Interviewer: The target is the chloroplastic/mitochondrial-like transcription termination factor MTERF6 from Solanaceae, possibly just one domain of it: MLVRISKFRHIGKNAYLFSSVGFSTDEAISTTTKNPFLSDYLIKSLGFSRDEANSATAKLSSVKPPKNPDLVIKFFEEIGLGRTEIKKLVSITPQLLFSDLNRTLKPKLQWLLEFGLSGSDLVNLFRWDARALFRGVDSHFRPNLEYLRKLFSSEECLVKAIKKSPWLLAPNGPKQINPKILLLQKFGFSKPKIEKLLIQKPLVVLQKTGWLEEKLHRVEKDLQISPKSGMFFYGVIALVSVSKSTVKKKMGIFRSCGWCDLDIMTVFRKQPLCLVMSEAKIQRALDFFMRELGYKPEHLVCNPAVLMLSLDKRVIPRNVVLKVLEENKLNQKVSFLKALRISERMFRSIFVLPYKDEVPNLYESYMTCVRR

The starting design is a minibinder of 71 residues: MLYSVDELIDMLKAAVDSGSEAAVNDFFEMAAKNWDDYDMDDLQEFLKQMAEKFPGYPGRFIDVLFKENDE

Co-folded model of the target and the binder:
Amino acid sequence: MLVRISKFRHIGKNAYLFSSVGFSTDEAISTTTKNPFLSDYLIKSLGFSRDEANSATAKLSSVKPPKNPDLVIKFFEEIGLGRTEIKKLVSITPQLLFSDLNRTLKPKLQWLLEFGLSGSDLVNLFRWDARALFRGVDSHFRPNLEYLRKLFSSEECLVKAIKKSPWLLAPNGPKQINPKILLLQKFGFSKPKIEKLLIQKPLVVLQKTGWLEEKLHRVEKDLQISPKSGMFFYGVIALVSVSKSTVKKKMGIFRSCGWCDLDIMTVFRKQPLCLVMSEAKIQRALDFFMRELGYKPEHLVCNPAVLMLSLDKRVIPRNVVLKVLEENKLNQKVSFLKALRISERMFRSIFVLPYKDEVPNLYESYMTCVRR
Amino acid sequence: MLYSVDELIDMLKAAVDSGSEAAVNDFFEMAAKNWDDYDMDDLQEFLKQMAEKFPGYPGRFIDVLFKENDE
């Protein structure tokens, strides 16, 4: 790892000979203008700087002017792109100015718009994969969308997912995404859970199949959560979300608070989403429950979900209420941890509203804490 | 050892600035091999910054991620 990265650093440090950005093919980037007519056009029509125009034209092998650049730009304006977006798109792929607007470009983009993408969604698609301009409707987009449609509950859900994650349209879905879907199904994922995973963590299917398989096996092996368990989905979310290094760091926080590894792993087995909590949140929760309230690991391991609750909006305000009731000899026989697990509506009806007249300012004090 | 998102973006910039397509591909191979060392939120931020600063590039990187065992 380090040797390869050092190699890149050395290469990168010593190789400045250019004025262009990012789209490069096999050709070396040049500081000289290859296509002065187009360079002048980009400056005058799209507001390129001289350096930007030189960079864009360096990406082209042709010295000829494009036939219909004004028509292409006008079309992009018609589908809702602003001048800044058009400038960026042309910078990404200057070849689009040479496109046959009526025969190839317009039918393709209109088809995507009819699917439900906006002009800004199209720019975002190309920002993720400039090669999208050269993919065919019937050879790529239609088969991929037909495949993805099978994974979502509705056309609206599919359109929203693609707007959020345009990279879902980049790969050959049947060939490159489907193996991950089949793997998830093998481990018992239902269609709704697969849809939920694609919405929450789309990168999971944009990875090597072996990577996902290793994560799935680790949920069973390391977290000891069966695929038949209702927690399996959340175990998968946890292990795809955080690296092994991050797991180690989070375990270290529990250890520094006196936890043995067996109890830490019980927390993650019972509530794997604790792994997704930030290090700061874990520390604050453990400090409050253990240092301020005196709980031991054995108390917390029984219901580790309390560690995930909002300290400022739930844990602390409810603790204050129960302490005030205890000080006024009005406390009920309900443990604090149990009182944390009920809804806000239930908590108010049991612990706050009945004592509004007996304990001055309890209601106002509590509502101020919860509201802020 | 483990590079921040900003450092990864700087390394990609250096590879792009070199004008060498091989340097860009070598960077993608390195990043793809180390992908498992990162939290998903960091990887998403890396892809987002790549899309903003090197528009069109994320799809090429995703191809490298698929390449290891699906070819």

How does it sit on the target?

Designer: Every structure and outcome here is computed, not measured. The binder engages mainly through helices 3 and 4 and nearby loops. Its Leu47, Ala51 and Pro58 gather around the target's Trp128, while its Met40 rests against Leu203, Val240 and Ser241. Binder Ile62 and Phe66 meet the target's Leu206. Around these nonpolar patches are salt bridges, including binder Asp63 to target Arg131.

Interviewer: Take Asp37→Glu, in binder helix 2, where the aspartate only grazes the target's Ser243. What happens?

Designer: It is predicted to be neutral. The binder shifts and its Pro55 leaves the target's Ile92, but the glutamate still only brushes Ser243. The same charge on a longer side chain apparently finds nothing more to hold.

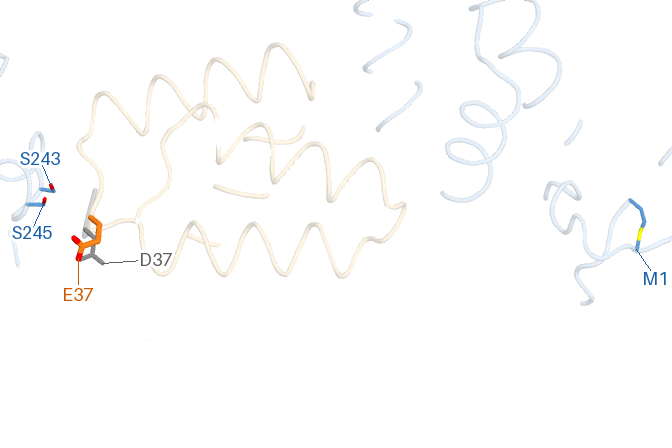
Asp37→Glu near the target's Met1, Ser243 and Ser245, with the old side chain in gray, the new one in orange and target residues in blue. Dashes in these pictures mark polar contacts in a single prediction; the discussion ignores those that don't recur across predictions.

Interviewer: Binder Pro58, in helix 4, lies against the target's Trp128. What about Pro58→Leu?

Designer: That variant is expected to be a weaker binder. Leucine keeps the contact with Trp128 and adds a backbone hydrogen bond to it, but the binder moves. Proline's compact, rigid ring may seat this helix better.

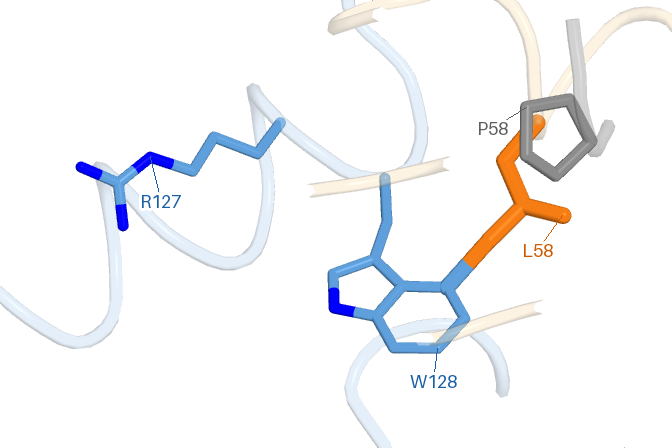
Pro58→Leu beside the target's Arg127 and Trp128.

Interviewer: And Asp17→Ala, at a helix 1 position with no consistent target contact?

Designer: No real change is predicted. Alanine makes no lasting contact either, so this charge seems unimportant to the interface.

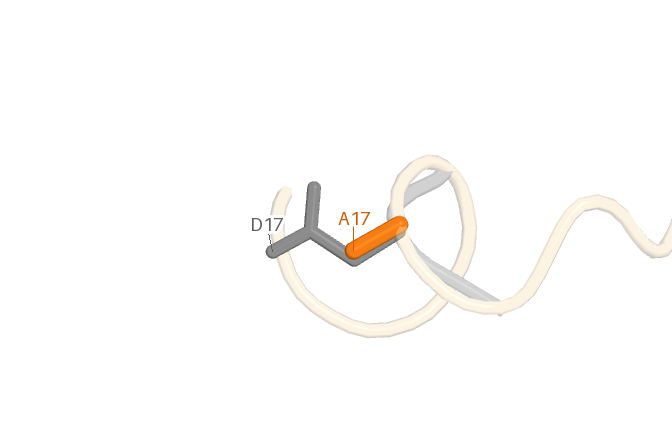
Asp17→Ala, with the old binder overlaid on the new pose and no target residue near enough to draw.

Interviewer: Asn34, in binder helix 2, also lacks a stable partner on the target. How does Asn34→Tyr fare?

Designer: It comes out neutral in the prediction. The larger ring finds no regular partner, so the original sequence remains the best design so far.

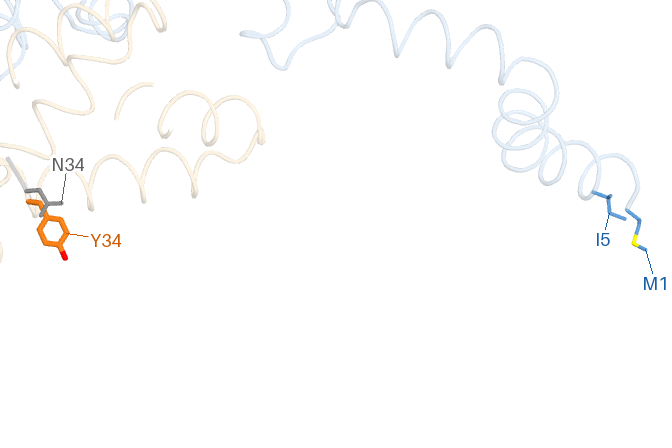
Asn34→Tyr near the target's Met1 and Ile5.

Interviewer: In helix 4, binder Glu68 lies against the target's Lys208 and forms a salt bridge with it. What does Glu68→His do?

Designer: It gives a large predicted gain and becomes the best design so far. Histidine hardly reaches Lys208, and the binder settles differently. Its Met40 now meets the target's Val204, its Leu65 meets Leu206, and its Phe66 meets Ala170. Meanwhile, binder Asp36 loses its hydrogen bond to Trp211 and its salt bridge with Lys215, but also escapes the like charge of Glu214. My inference is that the old Glu68 salt bridge favored a pose with poorer nonpolar packing.

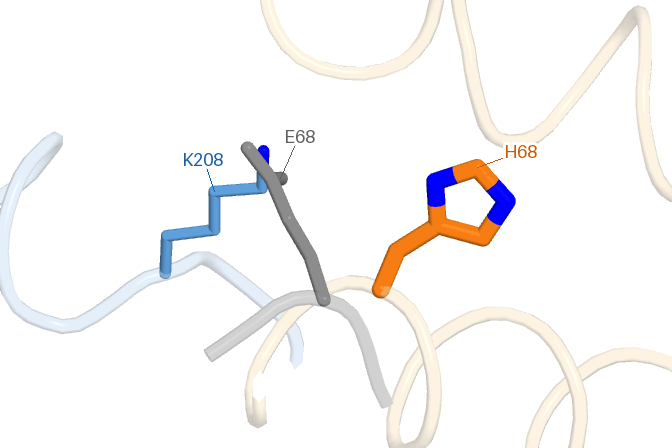
Glu68→His beside the target's Lys208.

Interviewer: With His68 carried forward, consider Pro55→Tyr. This binder loop proline touches the target's Ile92 and Arg127.

Designer: The result is a predicted loss. Tyrosine keeps both partners and adds the target's Lys88 and Phe126, while binder Ala51 gains Arg127. The extra contacts do not explain the loss. Possibly the loop depends on the way proline restricts its backbone.

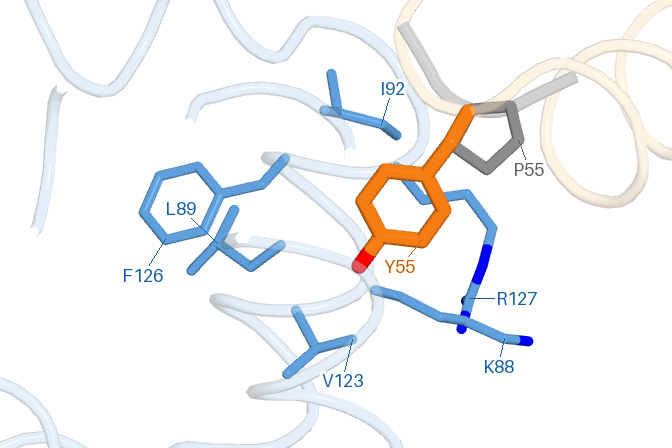
Pro55→Tyr among the target's Lys88, Leu89, Ile92, Val123, Phe126 and Arg127.

Interviewer: What about Ala51→Phe, in helix 3, where the alanine sits against the target's Trp128?

Designer: Predicted binding stays about level. Phenylalanine touches the target's Asn124, Arg127 and Trp128, and the binder backbone at this position and Glu52 hydrogen bonds to Arg127. There seems to be room for a ring but no net benefit, so alanine stays.

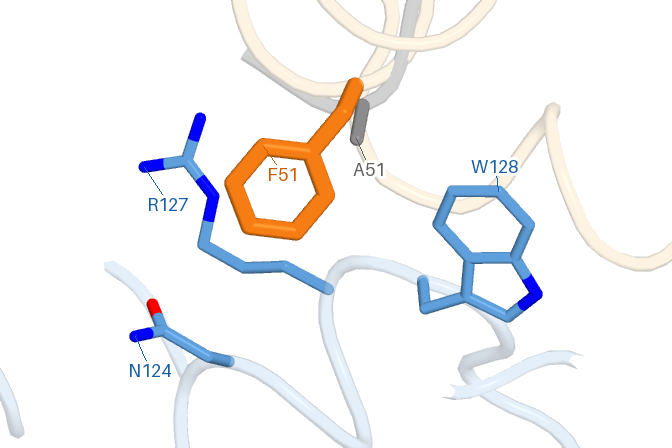
Ala51→Phe beside the target's Asn124, Arg127 and Trp128.

Interviewer: In the best design so far, Asp70 of helix 4 hydrogen bonds to the target's Gln176. What comes of Asp70→Asn?

Designer: This mutation is predicted to be neutral. Asparagine keeps the hydrogen bond, which suggests the charge is dispensable. Elsewhere, binder Pro55 trades the target's Ile92 for Lys88 and Leu89, and binder Tyr57 takes up Ile92.

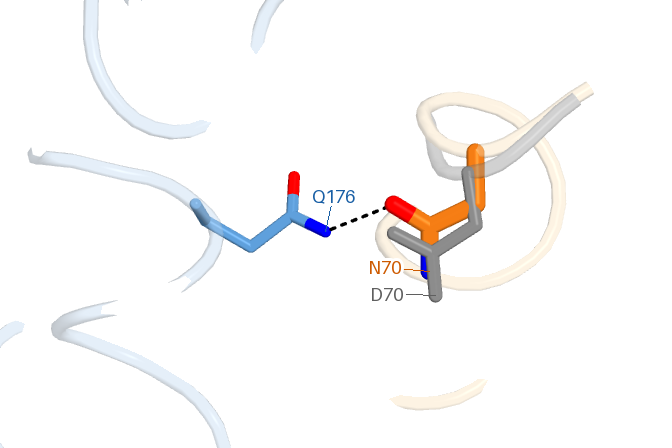
Asp70→Asn beside the target's Gln176, with the old binder overlaid on the new pose.

Interviewer: Back to binder Pro55, against the target's Ile92 and Arg127. How does Pro55→Val compare?

Designer: It is predicted to be deleterious. Valine touches the target's Lys88, Leu89 and Arg127, leaving Ile92 to binder Tyr57, and binder Phe66 loses Ala170. Since a large aromatic and a small branched side chain both fall short, the loop probably benefits from proline's geometry more than from a particular size.

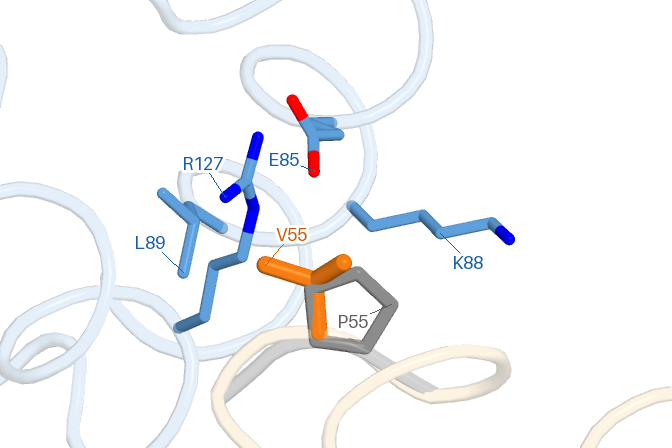
Pro55→Val near the target's Glu85, Lys88, Leu89 and Arg127, with the old binder overlaid on the new pose.

Interviewer: Binder Arg60, in helix 4, makes only glancing contact with the target's Arg131. What is the effect of Arg60→Leu?

Designer: Little or none is predicted. Leucine does settle against Arg131, and it removes a positive charge near another one, but that is apparently too minor to matter. Arginine stays.

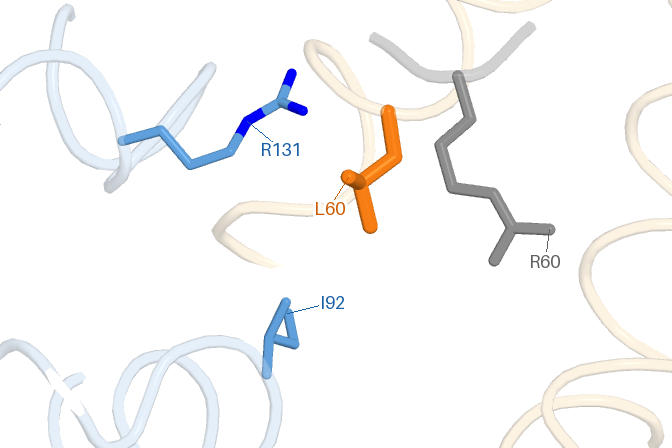
Arg60→Leu near the target's Ile92 and Arg131.

Interviewer: And Ile62→Val? That helix 4 isoleucine contacts the target's Trp128, Trp167 and Leu206.

Designer: The variant is expected to bind about as well as the best design so far. Valine, shorter by one carbon, keeps Leu206 but loses both tryptophans. A modest trim seems tolerable when the side chain remains nonpolar, though it brings no advantage.

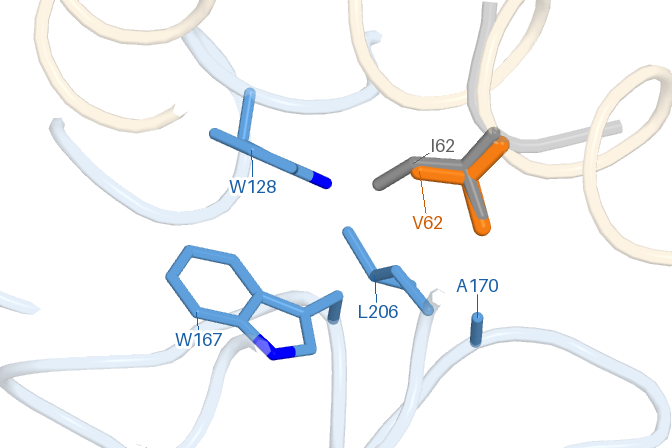
Ile62→Val among the target's Trp128, Trp167, Ala170 and Leu206.

Interviewer: Binder Leu47, in helix 3, rests on the target's Trp128. What happens with Leu47→Glu?

Designer: There is a large predicted loss. Glutamate still touches Trp128, but binder Met40 loses the target's Lys201 and Val240. The likely cost is placing a carboxylate on a nonpolar surface, where it gives up water without gaining a charged partner. Leucine stays.

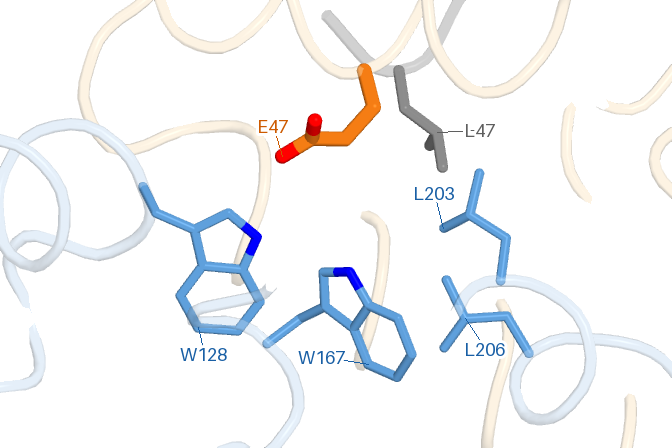
Leu47→Glu among the target's Trp128, Trp167, Leu203 and Leu206.

Interviewer: In the same helix, Leu43 just skims the target's Leu203 and Gln207. What about Leu43→Met?

Designer: The prediction is essentially unchanged. Methionine lies against Gln207, but exchanging one nonpolar side chain for another here seems to add little, and it is not kept.

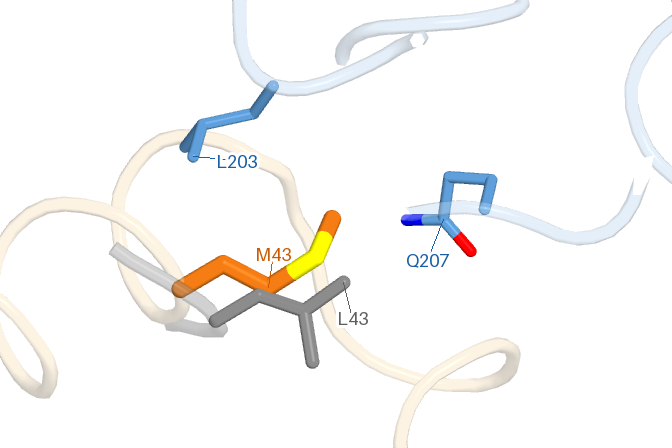
Leu43→Met beside the target's Leu203 and Gln207.

Interviewer: Binder Asp36, in helix 2, now leans on the target's Trp211. How does Asp36→Gly turn out?

Designer: It is expected to be a stronger binder and becomes the best design so far. Glycine hydrogen bonds to Trp211 through its backbone. Aspartate had already lost its salt bridge in the shifted pose, so removing it may clear an unpaired charge from beside the ring and let the backbone approach.

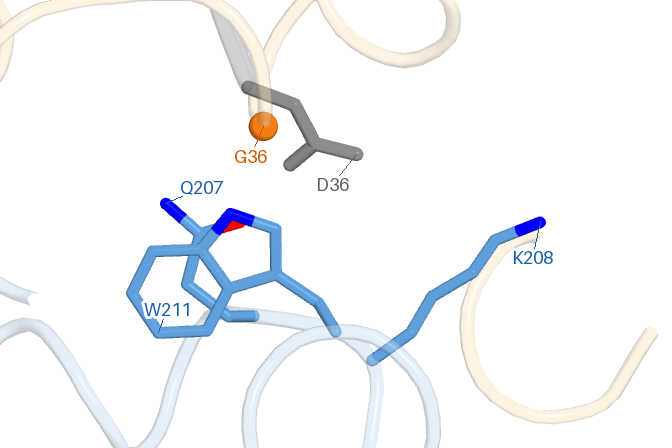
Asp36→Gly near the target's Gln207, Lys208 and Trp211.

Interviewer: Which design is best overall?

Designer: The one carrying Asp36→Gly/Glu68→His. It shows a large predicted gain over the start, and its interface is modelled with confidence.

Its sequence is: MLYSVDELIDMLKAAVDSGSEAAVNDFFEMAAKNWGDYDMDDLQEFLKQMAEKFPGYPGRFIDVLFKHNDE

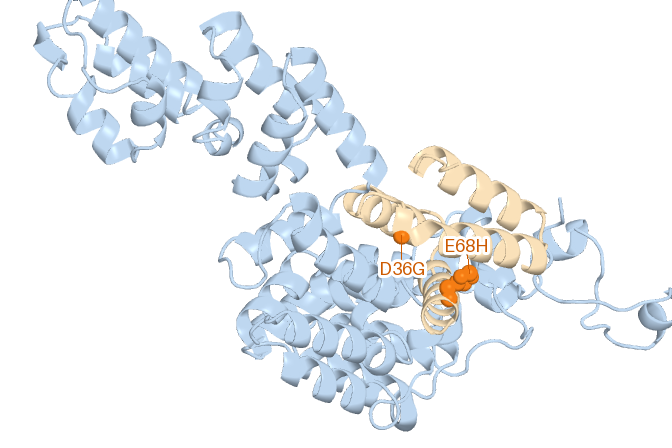
The whole final complex, with the target in pale blue, the binder in pale orange and the changes from the start as orange spheres.

Interviewer: So what does this target want from a binder?

Designer: The predictions favor nonpolar side chains over the target's Trp128, Trp167, Leu203, Val204 and Leu206. Binder Met40, Leu47, Ile62, Leu65 and Phe66 provide that cover, with valine tolerated at 62. They also favor prolines at 55 and 58, flanking backbone hydrogen bonds to the target's Arg127 and Trp128, along with glycine at 36 and histidine over glutamate at 68.

Polar contacts complete the modelled interface. Binder Asp39 bonds to the target's Ser243 and Thr246, Asp63 pairs with Arg131, and Asn69 and Asp70 bond to Gln176. Of these, only Asp70 is varied, and asparagine serves about as well.

The predictions argue most strongly against an acidic side chain at 47, and also against restoring one at 36 or 68 or replacing either proline. Extra contacts alone are a poor guide: they bring no predicted benefit at 43, 51 or 60, and accompany a loss at 55.